Swapping residues in a nanobody against a DinI family protein

The target is a small DinI family protein from Enterobacterales. The site combines a helix, carrying hydrophobic side chains and an arginine, with a neighboring strand whose backbone is open to hydrogen bonding.

Target sequence: MPKPFVRVSVDRERQLPILQIFSLARTMNERLRAAIPDVETVISITGRDDISIQDRTPYEVTVIEAICREIWQWPER

Starting nanobody: QVQLQESGGGVVGPGGSLRLACAFSGRGVSPLAMAWFRQTPGEERDFVAAIRPSDDKTSYGDFVEGRFTITRDNAKNTVNLQMNFLKPEDTADYYCAALVDIGGGDLKLYWGQGTQVTVSS

The two are predicted to dock like this:
């Protein structure tokens, strides 16, 4: 069974300082695991901001997206 | 597999000093950054200090006020936290943390087991 996890992609052009990366990773891990104890979270430095959620129910996806949106301010659509 | 092991915690009087160490182990990987956090029961982990191995750039939490220094030993993948002028409010469990590239540019945060620092009169 693939290990379910949440990948939070951050655009490389943001050039986040190391403290902000630690803060983001800490907050994501704590908040998501409080709601879904077995979730694994990774931060990816990529070419765009994104959230990718694998192998979760629609309810869990809704919860994860709400938490992520609260923690990280994504660009306007 | 990534492991972090803290050491150096203990009991000290106000104004005293302690030196914490954190050893990183992980086959074929090196951390992009390492940090210290601290926690008291029932509270979130507070940021203490961080260091980026690529250029040894450091950052500190505001409450540190110049009292602590984070350093790194390149040869041993070890970071140290020198803590001076300790106060009772510095009493906490101190955790080492590492951001590690686990492949494909995915960064994962790992934690050690913690080491207790107690500052008592």
């Amino acid at each position: 069974m693939p290990k379910p996890f949440v990948r939070v992609s951050v655009d490389r052009e943001r050039q986040l300082p190391i403290l902000q990366i630690f803060s983001l990773a800490r907050t994501m891990n704590e908040r998501l695991r409080a709601a879904i104890p077995d979730v694994e979270t990774v931060i990816s430095i990529t070419g765009r901001d994104d959230i990718s959620i694998q192998d979760r129910t629609p309810y869990e996806v809704t919860v994860i997206e709400a938490i992520c949106r609260e923690i990280w301010q994504w660009p306007e659509r | 597999q990534v492991q972090l092991q803290e050491s150096g915690g203990g009991v000290v009087g106000p104004g005293g000093s302690l030196r914490l160490a954190c050893a990183f182990s992980g086959r074929g990987v090196s951390p992009l950054a390492m940090a210290w956090f601290r926690q008291t029961p029932g509270e979130e982990r507070d940021f203490v200090a961080a260091i980026r191995p690529s250029d040894d750039k450091t950052s500190y939490g505001d409450f540190v006020e110049g009292r602590f220094t984070i350093t790194r030993d390149n040869a041993k993948n070890t970071v140290n936290l020198q803590m001076n002028f300790l106060k009772p409010e510095d009493t906490a469990d101190y955790y080492c943390a590492a951001l590690v590239d686990i492949g494909g540019g995915d960064l994962k945060l790992y934690w050690g087991q913690g080491t207790q620092v107690t500052v008592s009169s």

Nothing here is measured in a lab: structures and outcomes alike are computed. Residues are numbered sequentially along each chain, not by an antibody scheme.

At the start, binder Ala33, Ala35, Phe37, Ala97, Leu99 and Leu109 surround Phe22 on the target helix. The binder's CDR3 loop also runs along the strand, where its Leu107 pairs backbones with target Ile43. Each design is made from the best design so far and compared with it.

The first design is L107H/K108R, in CDR3. Binder Leu107 makes that backbone bond, while Lys108 touches target Val42 and forms a salt bridge with Glu40. The pair is predicted to weaken binding greatly, so the starting design stays. The variant cannot be placed reliably on the target, leaving no contacts to explain the loss.

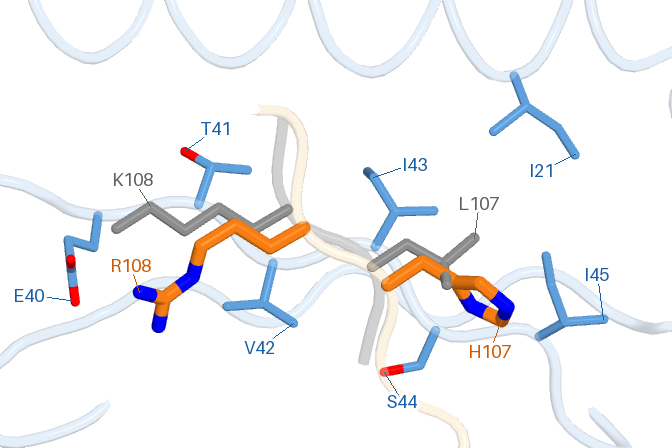
L107H/K108R near target Glu40, Val42 and Ile43, with old side chains gray, new ones orange and target residues blue. Dashes in these pictures mark polar contacts in a single prediction; only those that persist from model to model count as bonds in the text.

In P53M/A97D, binder Pro53 of CDR2 has no lasting target contact, and Ala97 of CDR3 touches target Phe22. This design is expected to enhance affinity and becomes the best design so far. Asp97 keeps the Phe22 contact and forms a salt bridge with target Arg26, which gives up its links to binder Glu44, Arg45 and Trp111. Met53 finds no steady partner, so the new charge pairing is the likelier cause, though neither swap is tested alone.

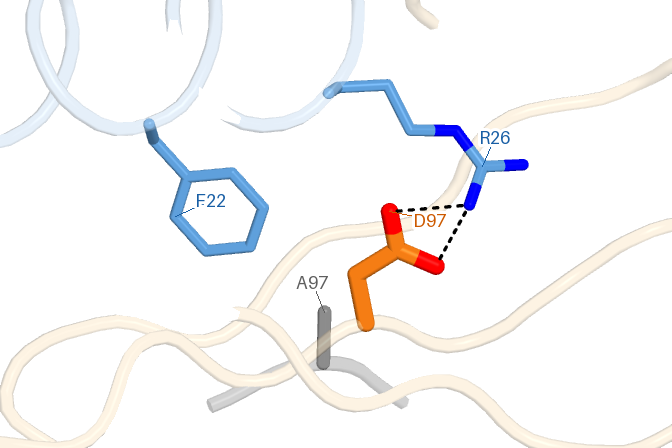
A97D with target Phe22 and Arg26.

L99I/L109I changes two CDR3 leucines. Leu99 rests against target Ile18, Ile21 and Phe22, and Leu109 against target Phe22, Ala25 and Arg26. The design underperforms in silico and is dropped. Ile99 keeps the same neighbors, but Ile109 loses Arg26. Isoleucine branches closer to the backbone than leucine, which may spoil the fit at one position or in combination.

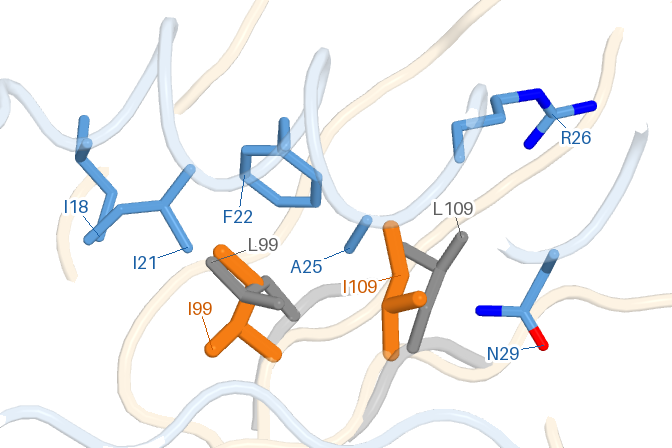
L99I/L109I with target Ile18, Ile21, Phe22, Ala25 and Arg26.

Next comes I102M/D106Q, also in CDR3. Ile102 only grazes target Val42, whereas Asp106 touches it, forms a salt bridge with target Arg7 and hydrogen bonds to Ser44. The calculation disfavors the pair. Met102 has no steady contact and Gln106 retains only Val42, so losing the charged and polar links is a plausible cost.

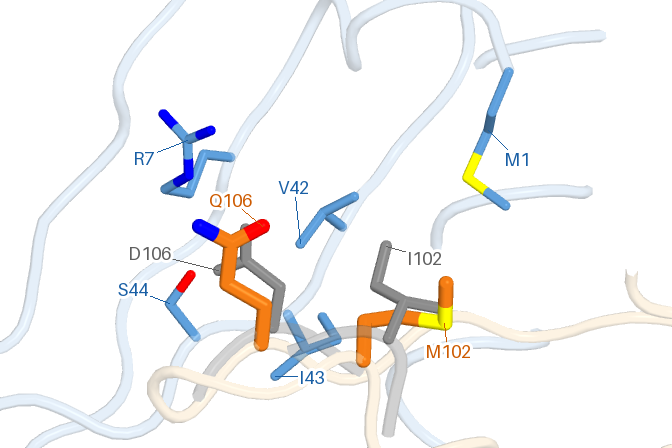
I102M/D106Q with target Arg7, Val42 and Ser44.

G105T/D106Y replaces the same aspartate along with binder Gly105, whose backbone bonds to that of target Ile45. Binding is predicted to weaken. Thr105 preserves the backbone bond, and Tyr106 lies against target Arg7 and Ser44, hydrogen bonding to the arginine. A neutral hydrogen bond may be a poor substitute for a salt bridge.

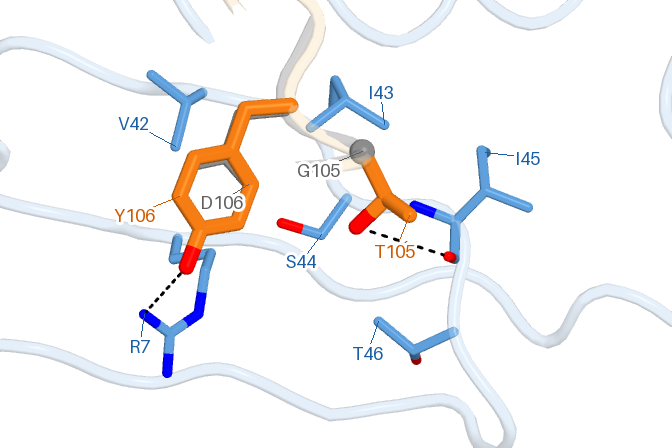
G105T/D106Y with target Arg7, Ser44 and Ile45.

In A33T/L107I, Ala33 of CDR1 touches target Phe22, and binder Leu107 both leans on target Ile43 and bonds to its backbone. Predicted affinity is about unchanged, and the swaps are not kept. Thr33 adds target Ile18, while Ile107 loses the packing but holds the backbone bond, which does not require a leucine side chain.

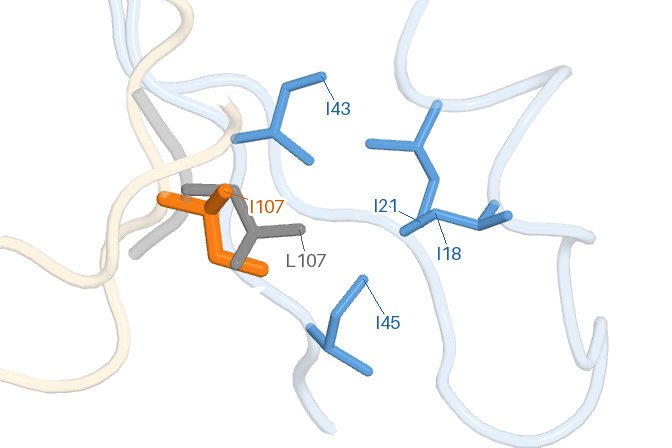
L107I with target Ile21, Ile43 and Ile45.

D97Q/D106W replaces the binder aspartates that pair with target Arg26 and Arg7, respectively. It is expected to reduce affinity sharply. No dependable binding arrangement emerges. Removing the negative charges that face these arginines is a reasonable explanation, though the bulk of tryptophan could also matter.

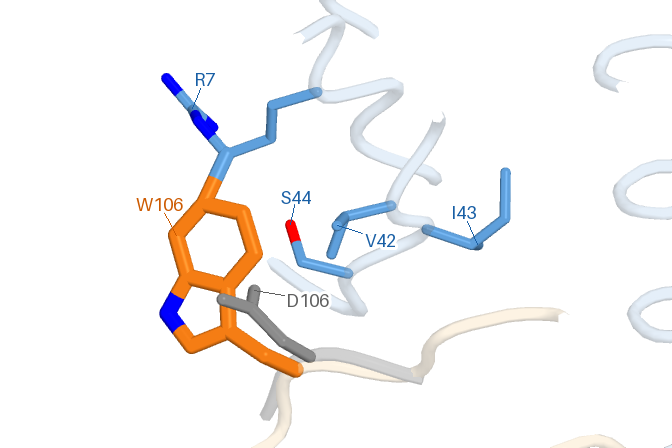
D106W with target Arg7, Val42 and Ser44.

D97Y/L109Q alters two binder residues that both touch target Phe22 and Arg26. The calculation strongly disfavors it and gives no trustworthy placement. By inference, tyrosine removes a charge and may crowd the space, while glutamine puts a polar group against a hydrophobic patch.

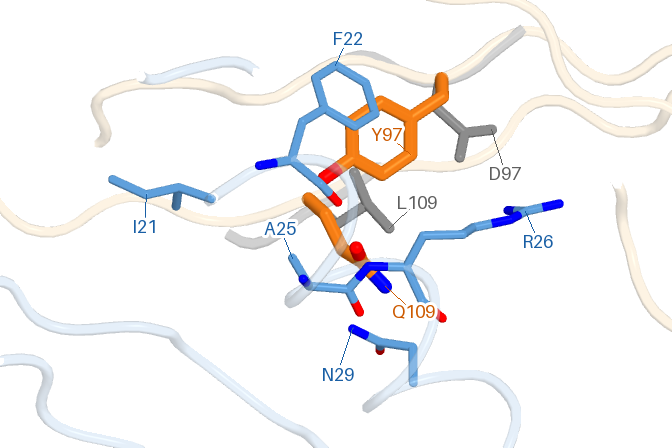
D97Y/L109Q laid onto the earlier design's pose, with target Phe22, Ala25 and Arg26.

With S59D/D106I, the swaps fall on Ser59 of CDR2, which brushes target Leu19, and on binder Asp106, the partner of target Arg7. The design underperforms in silico. Asp59 makes fuller contact with Leu19, but Ile106 touches only target Val42. Once more, a poorer result accompanies the loss of the Arg7 salt bridge.

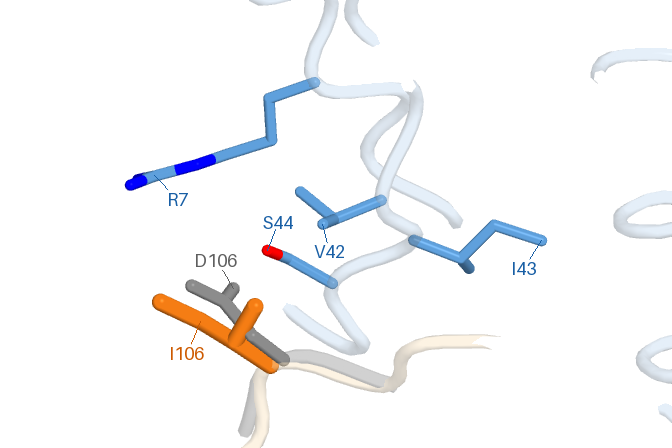
D106I with target Arg7, Val42 and Ser44.

A98V/L99Y enlarges adjacent CDR3 residues. Ala98 just reaches target Phe22, and Leu99 meets target Ile18, Ile21 and Phe22. Predicted binding is much weaker. Val98 has no steady contact, Tyr99 loses Ile18, and binder Asp97 and Leu109 both come away from Phe22. The added bulk seems to disturb the fit around that ring.

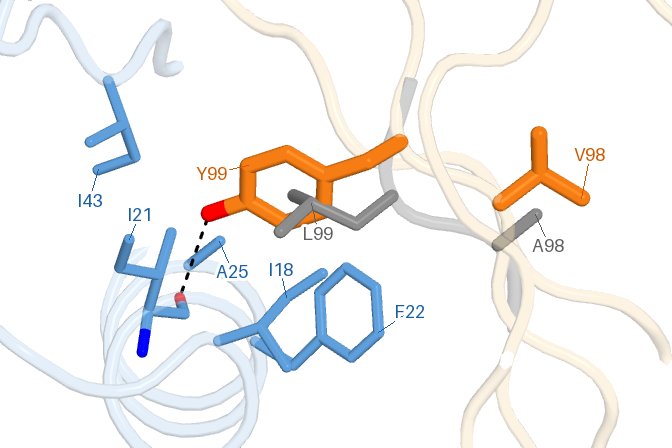
A98V/L99Y with target Ile18, Ile21 and Phe22.

L107I/L109I combines two swaps seen earlier, at the binder leucines facing target Ile43 and the helix. It performs about as well in silico as the best design so far, which stays. Ile107 keeps its backbone bond, and this time Ile109 retains target Phe22, Ala25 and Arg26. That hints that the trouble with L99I/L109I lies at position 99 or in that particular pairing.

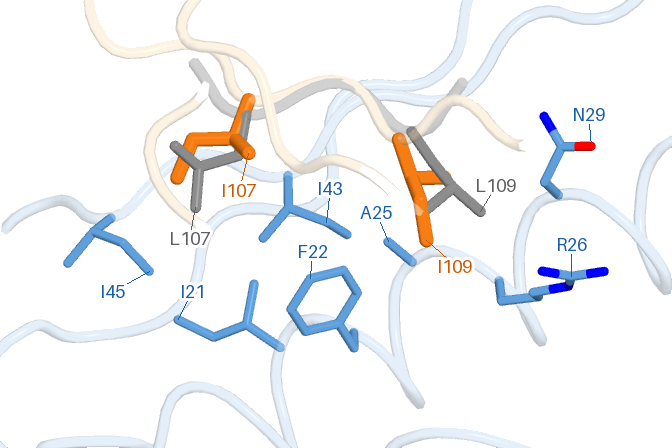
L107I/L109I with target Phe22, Ala25, Arg26 and Ile43.

In A33L/K108R, binder Ala33 touches target Phe22, and binder Lys108 pairs with target Glu40 while resting on Val42. The calculation shows no clear preference, so neither swap is carried forward. Leu33 adds target Ile18 and Leu19. Arg108 keeps the salt bridge but sits near the like charge of target Arg33. A gain and a cost may cancel, or both swaps may be neutral.

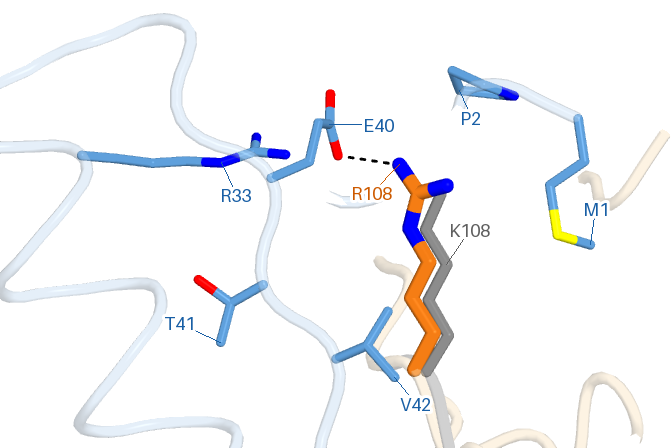
K108R with target Arg33, Glu40 and Val42.

L107P/L109N again changes the binder leucines that meet target Ile43 on the strand and Phe22, Ala25 and Arg26 on the helix. Affinity is expected to fall steeply. The modelled complex is too uncertain to read, but chemistry suggests reasons: proline lacks the backbone NH used in strand pairing, and asparagine offers little hydrophobic surface.

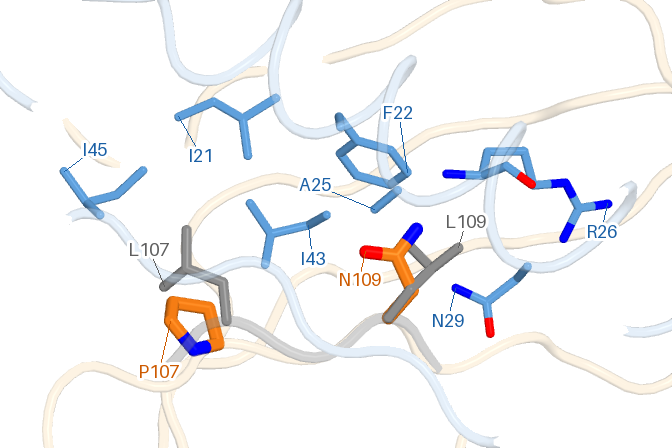
L107P/L109N laid onto the earlier design's pose, with target Phe22, Ala25, Arg26 and Ile43.

L107Q/K108N puts neutral amides where the binder holds target Ile43 and Glu40. It is predicted to weaken binding. The nanobody shifts, so that Gln107 pairs backbones with target Ile45 and Asn108 bonds to target Ser44. Binder Asp106 leaves target Arg7 for Arg12. The new bonds apparently do not make up for the original alignment along the strand.

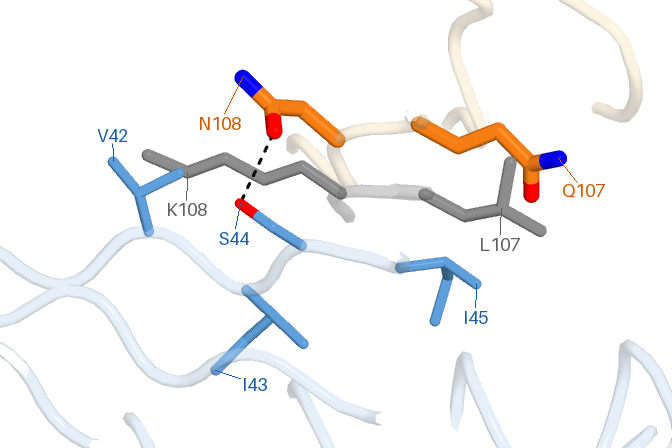
L107Q/K108N with target Val42 through Ile45, the old binder laid onto the new pose.

A33T/L99F changes two binder neighbors of target Phe22, of which Leu99 also meets target Ile18 and Ile21. The pair is disfavored by the calculation. Thr33 stays on Phe22, and Phe99 keeps the leucine's partners while adding target Ala25 and Ile43. These contacts do not explain the decline, although every design replacing Leu99 up to here has fared worse.

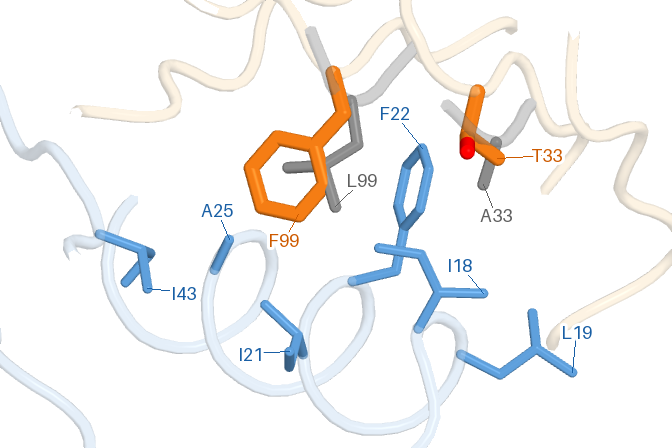
A33T/L99F with target Ile18, Ile21, Phe22, Ala25 and Ile43.

In A98I/L109S, binder Ala98 skims target Phe22, while Leu109 covers target Phe22, Ala25 and Arg26. The swaps are expected to reduce affinity. Ile98 still makes only glancing contact, and Ser109 scarcely reaches Phe22 and Ala25. A short polar side chain probably leaves this face of the helix poorly covered.

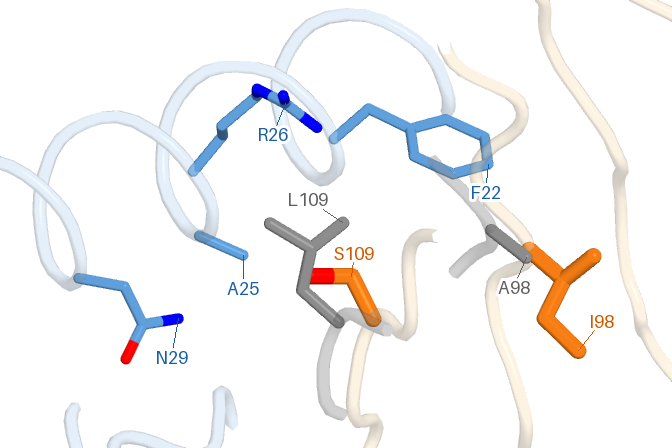
A98I/L109S with target Phe22, Ala25 and Arg26.

L32Y/A33G lies in CDR1, where Leu32 touches target Ile18 and Ala33 touches target Phe22. It outperforms the best design so far in silico and takes its place. Tyr32 stays on Ile18, Gly33 only brushes Ile18 and Phe22, and binder Leu99 loses its Ile18 contact. Nothing in the contacts accounts for the gain, though glycine may let the loop settle differently.

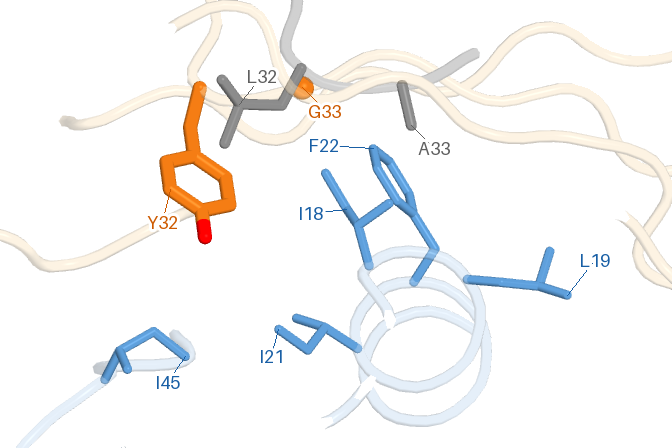
L32Y/A33G with target Ile18, Leu19 and Phe22.

R52Y/D56G lies in CDR2, where Arg52 rests on target Ile18 and Asp56 has no steady partner on the target. The pair is predicted to strengthen binding and is carried forward. Tyr52 lies against Ile18, which binder Tyr32 now leaves. Binder Phe47 gains target Ser23, and binder Ser59 hydrogen bonds to the backbone of target Leu19. An aromatic ring may suit the nonpolar Ile18 better than a charged side chain does, but the two swaps cannot be separated.

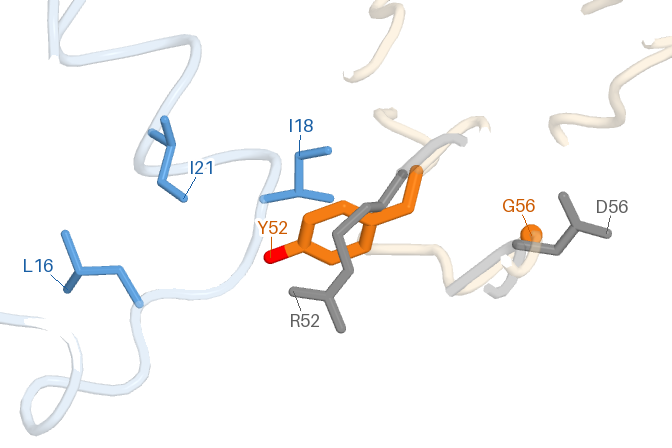
R52Y/D56G with target Leu16, Ile18 and Ile21.

D97V/L109N replaces binder Asp97, the salt bridge partner of target Arg26, and Leu109, which lies over target Phe22, Ala25 and Arg26. The design underperforms by a wide margin in silico and cannot be positioned with confidence. Losing the charge pair and the hydrophobic cover together is a likely reason.

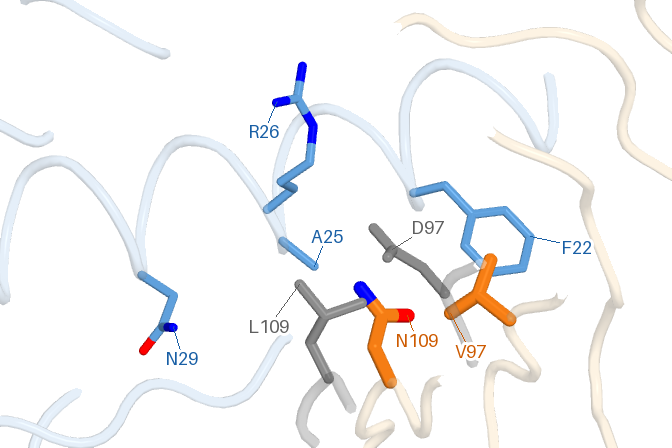
D97V/L109N with target Phe22, Ala25 and Arg26.

The best design overall carries L32Y/A33G/R52Y/P53M/D56G/A97D. It is predicted to bind far better than the start, and its interface is modelled with confidence.

Final nanobody: QVQLQESGGGVVGPGGSLRLACAFSGRGVSPYGMAWFRQTPGEERDFVAAIYMSDGKTSYGDFVEGRFTITRDNAKNTVNLQMNFLKPEDTADYYCDALVDIGGGDLKLYWGQGTQVTVSS

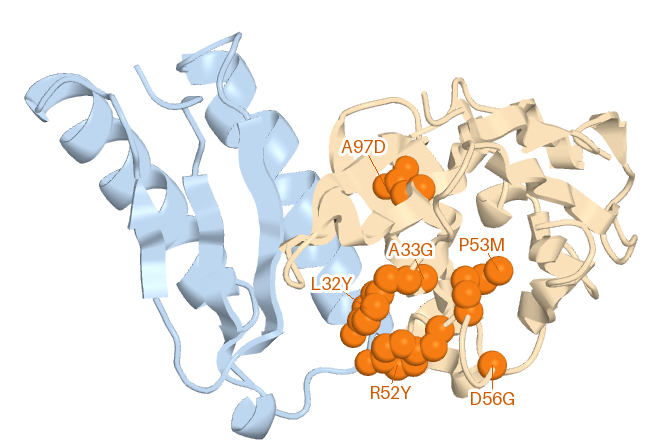
The final complex, with the target pale blue, the binder pale orange and side chains that differ from the start as orange spheres.

On the target helix, the predictions favor hydrophobic cover around Phe22 and a negative charge beside Arg26. Binder Asp97 supplies the charge, while Leu99 and Leu109 supply much of the cover, helped by Ala35 and Ala50. Isoleucine can be tolerated at binder position 109, but designs with polar residues there, or with isoleucine or aromatic rings at 99, are disfavored. Near target Ile18 and Leu19, the favored binder has Tyr52, Phe47 and Ser59, with Tyr32 and Gly33 in CDR1.

Along the target strand, the predictions favor binder Asp106 facing Arg7, leucine or isoleucine at binder position 107 pairing backbones with Ile43, and a positive side chain at 108 facing Glu40. Because the swaps come in pairs, these preferences remain inferences. Together they argue against removing either aspartate, disturbing the strand pairing, or adding bulk merely to gain contacts.